Scientist: The target is a heme-binding protein from Streptomyces avermitilis, possibly just one domain of it: MSVSVLDAGGHLLAFRRDDQAVLISGETSTRKAYTALQLNAPTADLVDAVKPDGPFHSLPTALDKPLLFIAGGLPVHRDGRLVGAIGVGGGAPEQDHAFATAAVAALA

The starting binder is a nanobody, numbered sequentially along its chain: QVQLVESGGGLVQPGGRLRLSCAASGFTGNILYTQWYRQSPGTERELVAAILIAIGFTDYGDSVKGRFTISRDNAKTTVYLEMNSLKPEDTATYYCSAFANGVEYWGRGTQVTVSS

Here is the predicted structure of the unmutated complex.
């Protein structure tokens, strides 16, 4: 499992990958954090919206940007301001979201 | 308290234009996206347009592409639907919805009637 922490400008502040984690989980964690930062919302909130019957079904094919619409990305706020984002990769999407949620809670 | 209030509906002739507004108030977090749906008597609701508030990405139902435009104000609290080249088939109640904090909220709707 990998964890990426971005600041408000999209700069990587911290990264950790477990020794047993697959290599792509690091990139996935960073892309989820970036996506949550750009949308100021959990990546989980867009999973259904980008499905073929969702209101943004065309979004995944319309962008050249490295956005990843898989659960596990969360924005980080302080005093109501977006100050960064956390992304978790390497587990099931629901597990990644749960770990990201716990990580945001630990920052409080 | 959370409110979505639609306005701008009315009676218009074919070929005319209308601008609908969806004003949001009472939300404690950011609105992720806003949508316009419409429904005529005896039919199912039809997606008209949608906008991702943070990045301004838009999409449209096939029947309105090229004629309708969804947009948002600078404060990102009001979403608009510009309706051009209106047809009798566009006659419906138009509803806005907003998705925020994992919850979908709906307005009460505004009537649009296109008739000669």
């Amino acid at each position: 499992m990998s964890v990426s922490v971005l600041d408000a400008g999209g700069h990587l502040l911290a990264f950790r990958r477990d020794d047993q984690a697959v290599l792509i989980s690091g990139e996935t964690s960073t892309r989820k954090a970036y996506t949550a930062l750009q949308l100021n919302a959990p990546t989980a909130d867009l999973v259904d919206a980008v499905k073929p019957d969702g209101p943004f079904h065309s979004l995944p094919t319309a962008l050249d940007k490295p956005l990843l619409f898989i659960a596990g990305g969360l924005p980080v706020h302080r005093d109501g301001r977006l100050v960064g984002a956390i992304g978790v990769g390497g587990g099931a999407p629901e597990q990644d979201h749960a770990f990201a949620t716990a990580a945001v809670a630990a920052l409080a | 308290q959370v409110q979505l209030v639609e306005s701008g509906g009315g009676l218009v002739q074919p070929g005319g234009r209308l601008r609908l507004s969806c004003a949001a108030s009472g939300f404690t977090g950011n609105i992720l996206y806003t949508q316009w749906y419409r429904q005529s008597p005896g039919t199912e609701r039809e997606l008209v347009a949608a906008i991702l508030i943070a990045i301004g990405f838009t999409d449209y139902g096939d029947s309105v592409k090229g004629r309708f435009t969804i947009s948002r104000d600078n404060a990102k609290t009001t979403v608009y639907l510009e309706m051009n080249s209106l047809k009798p088939e566009d006659t419906a109640t138009y509803y806005c919805s907003a998705f925020a904090n994992g919850v979908e909220y709906w307005g009460r709707g505004t009537q649009v009637t296109v008739s000669s």

How does it sit?

Colleague: The structures and binding effects all come from computation, with nothing measured. The nanobody covers a largely hydrophobic patch of helices and loops. In CDR1, Leu32 rests on the target's Ala41, Asp45 and Leu46, and Tyr33 on its Leu46, Ala49 and Phe56. The binder's Gln35 and framework Leu47 meet target Pro55.

In CDR2, Ala50 and Leu52 lie against the target's Phe56, Ala54 and Ile55 against its Leu39, and Phe57 across its Phe56, Leu59 and Ala62. Binder Asp59 hydrogen-bonds to target His57, while Phe99 in CDR3 leans on target Asp45. This design is our first template, the best so far, on which swaps are made.

Scientist: The first round changes asparagine 30 to arginine in CDR1 and glycine 102 to lysine in CDR3. What happens?

Colleague: The pair is predicted to improve binding. Asn30 only grazes the target's Asn40 and His77, whereas the longer arginine lies along Asn40 and hydrogen-bonds to the backbone of Leu39 and Asn40. Lys102 forms a salt bridge with target Asp45, which glycine merely brushes. Either could explain the gain, and both enter the template.

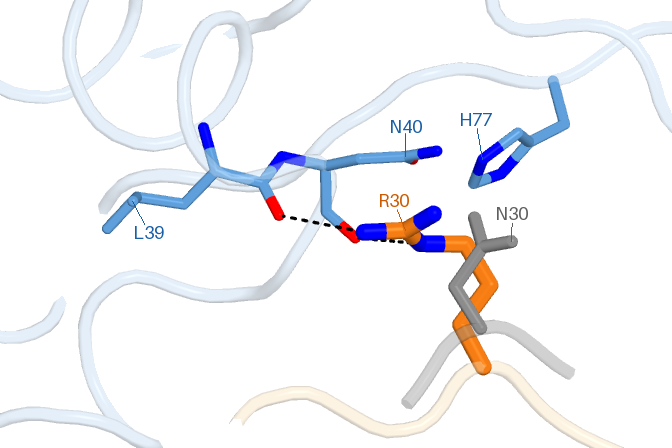
Asparagine 30 to arginine near target Leu39, Asn40 and His77, with the old side chain gray, the new one orange and target residues blue. Each close-up shows one of several predicted models, with close polar atoms joined by dashes; the text counts only contacts that most of the models share.

Scientist: What about asparagine 101 to glycine with valine 103 to threonine, both in CDR3?

Colleague: That scores below the template. Neither original residue holds a steady contact, and afterwards Gly101 only skims target Asp45. Elsewhere, the binder's Leu32, Gln35 and Asp59 lose contact with the target's Ala41, Pro55 and Ser58, respectively, suggesting an indirect effect through loop shape.

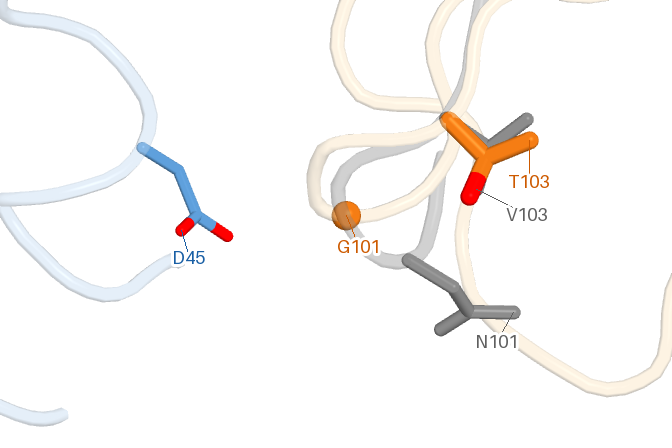
Asparagine 101 to glycine and valine 103 to threonine, with target Asp45.

Scientist: Next come glutamine 35 to phenylalanine, phenylalanine 57 to tryptophan, phenylalanine 99 to leucine and lysine 102 to aspartate.

Colleague: Predicted affinity decreases sharply, and no reliable pose emerges. Aspartate would put a negative charge where lysine pairs with target Asp45, and larger rings might crowd the target's Pro55 and Phe56. Those are only possibilities, since the swaps come together.

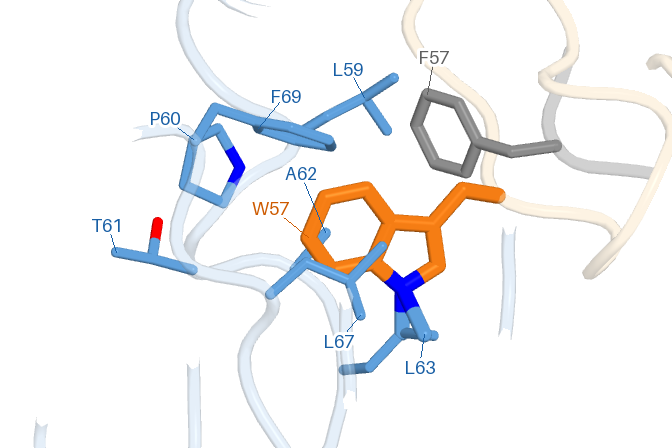
Phenylalanine 57 to tryptophan, with target residues including Leu59, Ala62 and Leu63.

Scientist: And isoleucine 53 to methionine in CDR2, with asparagine 101 to glycine?

Colleague: It ranks lower. Neither position touches the target steadily before or after, but the salt bridge from binder Lys102 to target Asp45 disappears. Glycine may loosen the loop beside the lysine, though the contacts don't establish a cause.

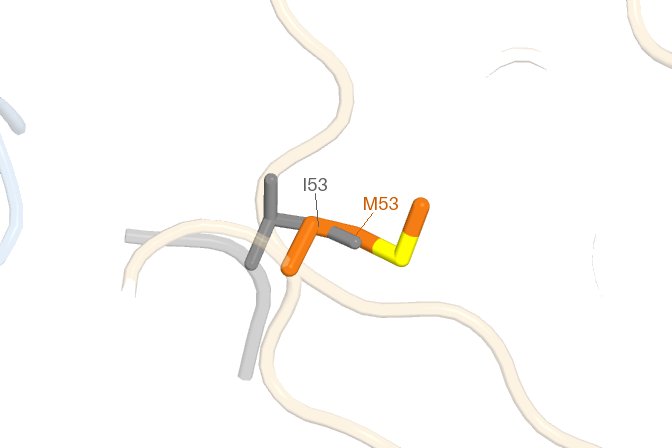
Isoleucine 53 to methionine, with no target residue near enough to draw.

Scientist: How does it fare with leucine 32 to tyrosine, alanine 50 to valine, isoleucine 51 to valine and isoleucine 55 to valine?

Colleague: Far below the template, with no dependable placement on the target. Leu32 normally fits against the target's Ala41, Asp45 and Leu46, and Ala50 against its Phe56, so extra bulk may not fit. Shortening Ile55 could also weaken packing on target Leu39. Ile51 has little contact to lose.

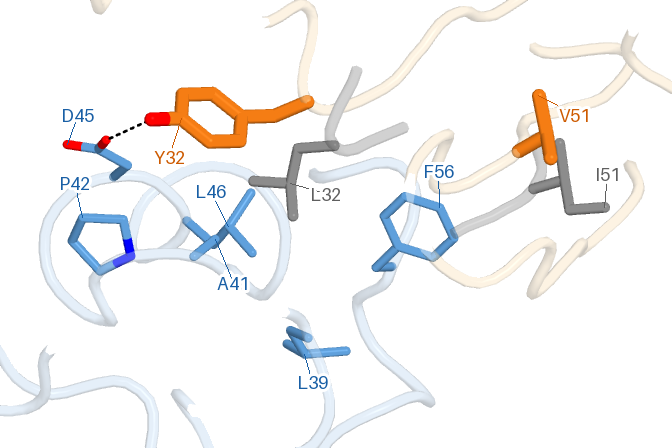
Leucine 32 to tyrosine and isoleucine 51 to valine, with target residues including Asp45, Leu46 and Phe56.

Scientist: Suppose we change leucine 32 to asparagine and alanine 54 to asparagine.

Colleague: That is predicted to impair binding greatly. Asn32 hydrogen-bonds to the target's backbone at Asp45, and Asn54 at Asn40, but these positions give up their packing on its Ala41, Leu46 and Leu39. Binder Tyr33 also leaves target Phe56, and binder Leu52 leaves target Leu39. The new bonds apparently cannot repay the lost hydrophobic contact.

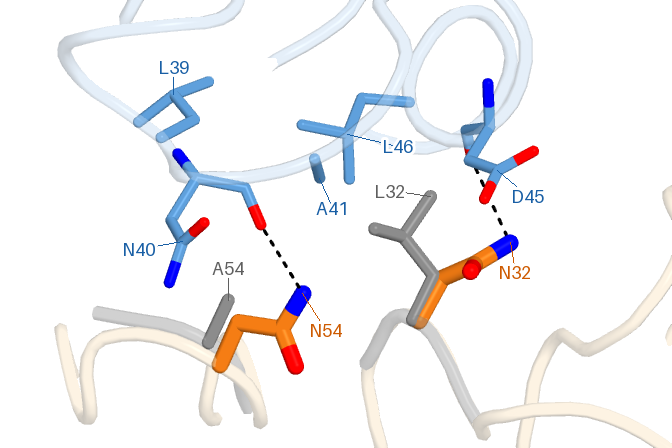
Leucine 32 to asparagine and alanine 54 to asparagine near target Leu39, Asn40, Asp45 and Leu46, with the old binder overlaid on the new pose.

Scientist: Now a round within CDR3: phenylalanine 99 to valine, alanine 100 to valine, asparagine 101 to glycine and valine 103 to threonine.

Colleague: Predicted affinity increases, and this becomes the template. The contacts don't explain it. Val99 gives up phenylalanine's contact with target Asp45, Gly101 hardly reaches that residue, and positions 100 and 103 stay clear of the target. Binder Leu32 loses target Ala41, and Lys102 loses its salt bridge, though in the new template it hydrogen-bonds to the backbone of target Ala44.

The swaps at 101 and 103 score below the earlier template as a pair, so their setting seems to matter. Perhaps the branched valines favor a better loop shape.

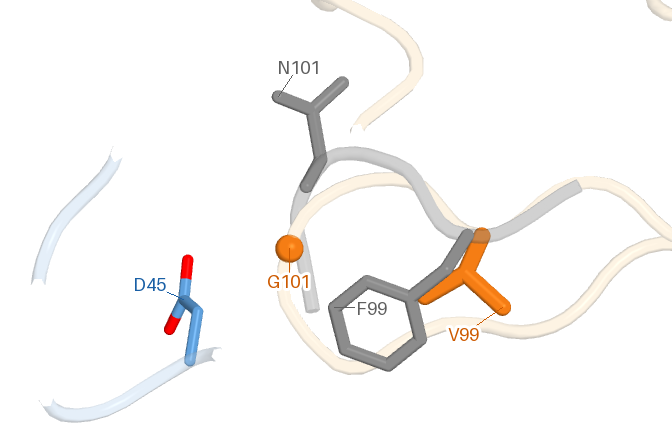
Phenylalanine 99 to valine and asparagine 101 to glycine, with target Asp45.

Scientist: What follows from isoleucine 55 to phenylalanine and glycine 101 to threonine?

Colleague: The design ranks much lower. The ring reaches the target's Gln38, Leu59 and Leu63 instead of Leu39, and the binder's Leu52 and Ala54 lose Leu39 too. Binder Tyr33 gains target Leu46, but uncovering Leu39 plausibly costs more. Thr101, like glycine, scarcely meets target Asp45.

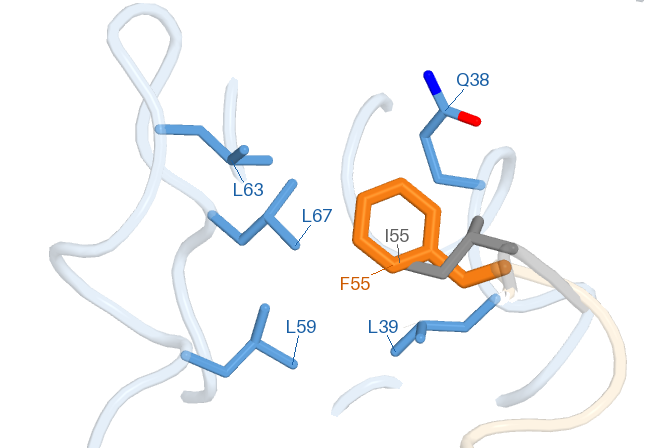
Isoleucine 55 to phenylalanine, with target Gln38, Leu39, Leu59, Leu63 and Leu67.

Scientist: Take leucine 32 to isoleucine, isoleucine 55 to methionine, phenylalanine 57 to tyrosine and aspartate 59 to lysine.

Colleague: Together they score far below the template. Ile32 adds target Ala41, and Tyr57 keeps phenylalanine's partners. Lys59 exchanges a hydrogen bond to target Ser58 for one to His57 and lies against Phe56. Met55 abandons target Leu39 for Leu59, Leu63 and Leu67. That echoes the previous round, making the loss of Leu39 a suspect, though it isn't isolated.

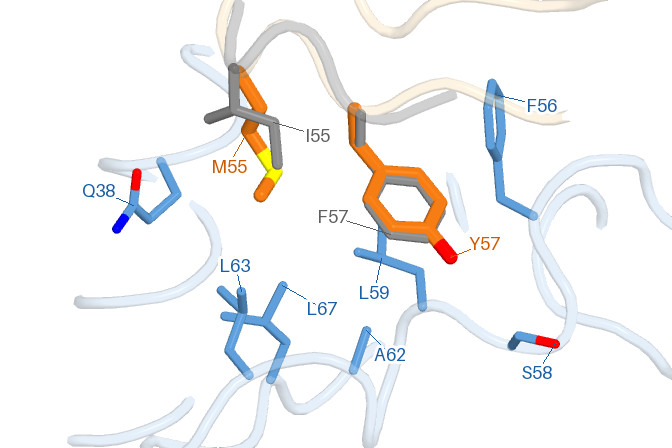
Phenylalanine 57 to tyrosine and isoleucine 55 to methionine, with target residues including Phe56, Leu59, Leu63 and Leu67.

Scientist: And phenylalanine 57 to valine, with glycine 101 to alanine?

Colleague: There is a large decrease in predicted affinity. Valine still meets the target's Phe56 and Leu59 but no longer reaches Ala62, presumably covering less of that nonpolar surface. Binder Leu32 loses target Leu46, and binder Asp59 its bond to target Ser58. Ala101 remains marginal to the interface, although it could alter the loop.

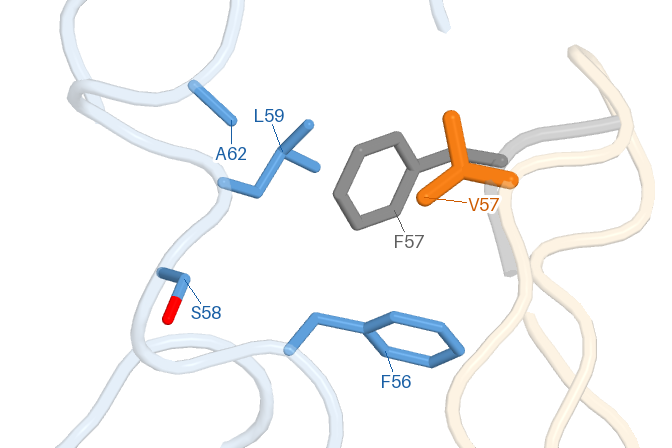
Phenylalanine 57 to valine, with target Phe56, Ser58, Leu59 and Ala62.

Scientist: This round has arginine 30 to threonine, leucine 52 to tyrosine, aspartate 59 to glutamine and glycine 101 to lysine.

Colleague: It is predicted to impair binding. Tyr52 keeps the target's Leu39 and Phe56, adding Leu46 and a hydrogen bond to the Leu39 backbone. Gln59 bonds to target His57 as well as Ser58, while Lys101 just brushes target Asp45. However, Thr30 loses target Asn40, binder Leu32 comes off the target's Asp45 and Leu46, and binder Ala54 off its Leu39. Gains in CDR2 seem to be outweighed by packing lost elsewhere.

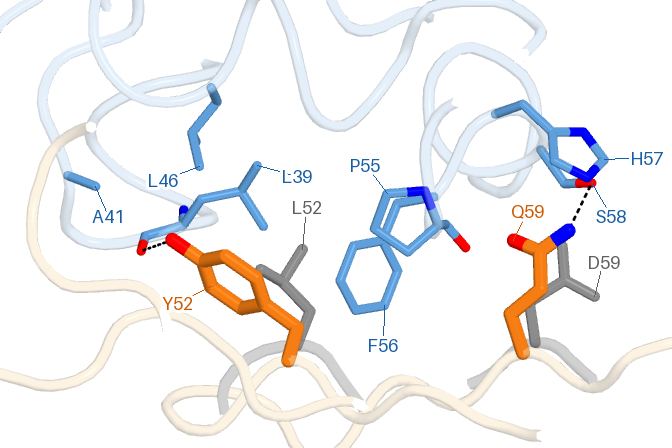
Leucine 52 to tyrosine and aspartate 59 to glutamine, with target residues including Leu39, Leu46, His57 and Ser58.

Scientist: What about arginine 30 to serine, tyrosine 33 to asparagine, isoleucine 55 to valine and aspartate 59 to tyrosine?

Colleague: That ranks far lower, and the pose is too uncertain to read. In the template, Tyr33 spans the target's Ala49, Pro55 and Phe56, which a small polar asparagine would struggle to cover. The other swaps disturb partners of its Asn40, Leu39 and Ser58, so the blame may be shared.

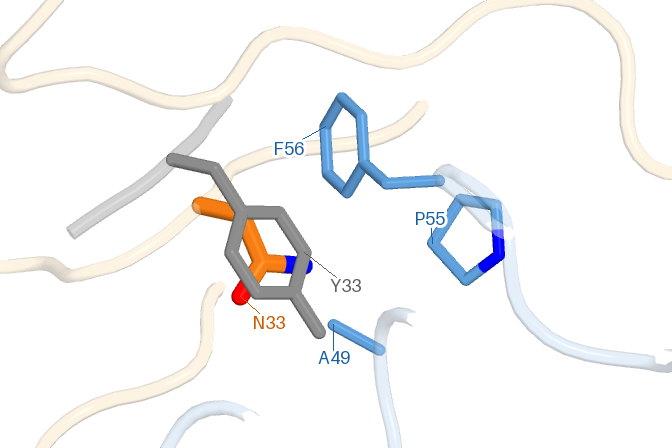
Tyrosine 33 to asparagine, with target Ala49, Pro55 and Phe56.

Scientist: Then arginine 30 to leucine, phenylalanine 57 to methionine, glycine 101 to glutamate and lysine 102 to leucine?

Colleague: Predicted affinity decreases steeply, with no trustworthy pose. Methionine lacks the flat ring that lies on the target's Phe56, Leu59 and Ala62. The set also removes positive charges and adds a negative one near target Asp45, and leucine's side chain cannot donate lysine's hydrogen bond.

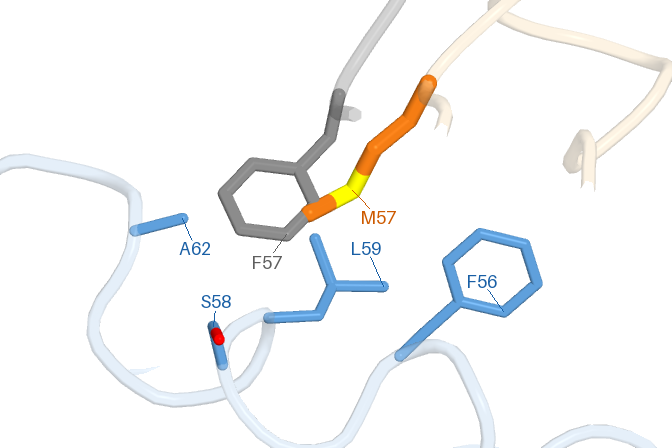
Phenylalanine 57 to methionine, with target Phe56, Ser58, Leu59 and Ala62.

Scientist: How about arginine 30 to glutamate and leucine 52 to proline?

Colleague: The pair scores well below the template and yields no credible pose. Leu52 bridges the target's Leu39 and Phe56; proline would shorten that reach and could distort CDR2. Glutamate also reverses the charge beside target Asn40.

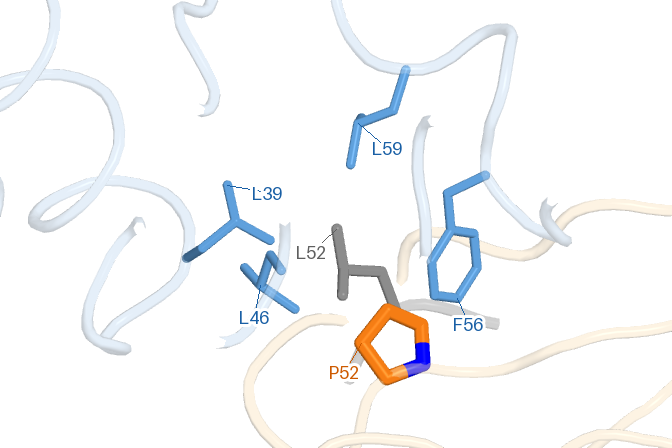
Leucine 52 to proline, with target Leu39, Leu46, Phe56 and Leu59.

Scientist: And arginine 30 to tyrosine with glycine 101 to glutamate?

Colleague: Those are predicted to impair binding severely. Tyrosine only grazes target Asn40, where arginine lies snugly, and binder Asp59 loses target Ser58. Glu101 makes little contact with target Asp45, but like charges can repel without touching.

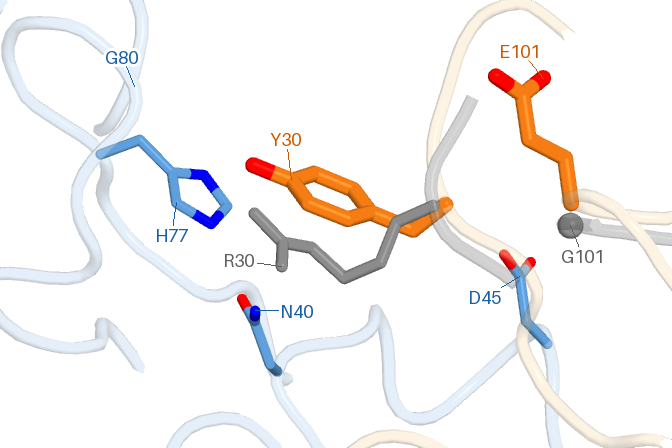
Arginine 30 to tyrosine and glycine 101 to glutamate, with target Asn40, Asp45, His77 and Gly80.

Scientist: Consider tyrosine 33 to lysine, isoleucine 55 to valine, phenylalanine 57 to isoleucine and glycine 101 to serine.

Colleague: The result ranks much lower, and its placement is unresolved. The aromatic rings flanking target Phe56 are gone, one replaced by a charge, and valine offers less surface to target Leu39. Weaker hydrophobic packing is a reasonable inference.

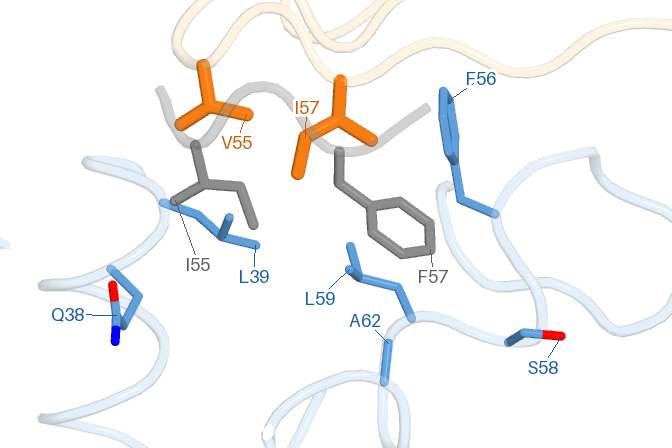
Phenylalanine 57 to isoleucine and isoleucine 55 to valine, with target residues including Leu39, Phe56 and Leu59.

Scientist: What comes of arginine 30 to proline, tyrosine 33 to tryptophan, glycine 101 to lysine and lysine 102 to tyrosine?

Colleague: Predicted affinity decreases greatly. Trp33 keeps tyrosine's partners and adds target Leu46, Lys101 forms a salt bridge with target Asp45, and Tyr102 rests on Asp45 instead of bonding to Ala44. Meanwhile, Pro30 loses target Asn40, and binder Asp59 loses target Ser58. Those losses, or altered loop shapes, may outweigh the additions.

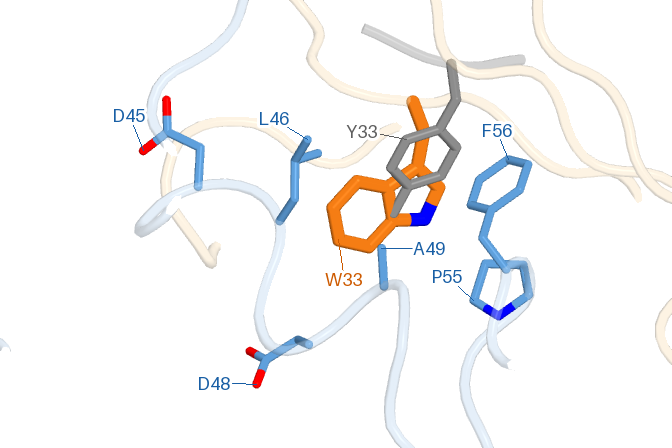
Tyrosine 33 to tryptophan, with target residues including Leu46, Ala49, Pro55 and Phe56.

Scientist: Which design comes out best overall?

Colleague: The template from round seven, carrying Arg30, Val99, Val100, Gly101, Lys102 and Thr103. It ranks far higher than the start, with moderate confidence in its predicted interface: QVQLVESGGGLVQPGGRLRLSCAASGFTGRILYTQWYRQSPGTERELVAAILIAIGFTDYGDSVKGRFTISRDNAKTTVYLEMNSLKPEDTATYYCSAVVGKTEYWGRGTQVTVSS

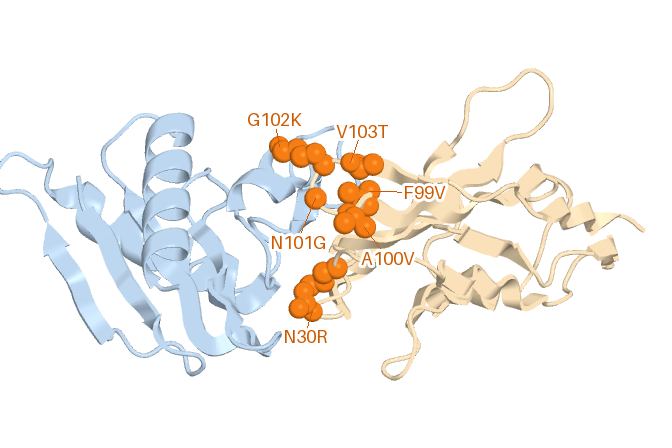
The whole final complex, target pale blue and binder pale orange, with side chains that differ from the start as orange spheres.

Scientist: So what does this target want from a binder?

Colleague: The predictions favor a close hydrophobic fit around its Leu39, Leu46, Pro55 and Phe56. On the binder, that means aromatic Tyr33 and Phe57, aliphatic Leu32, Leu52 and Ile55, and small Ala50 and Ala54, with Gln35 and Leu47 against target Pro55. At the edges, they favor long, positive Arg30 and Lys102 by the target's Asn40 and Ala44, and a hydrogen-bonding residue such as Asp59 by its Ser58. CDR3 does best with Val99, Val100, Gly101 and Thr103 together, despite little direct contact.

They disfavor uncovering target Leu39, shrinking the aromatics, trading nonpolar packing for hydrogen bonds, and placing negative charge near target Asp45. Every round combines swaps, so these preferences are firmer for the sets than for any single residue.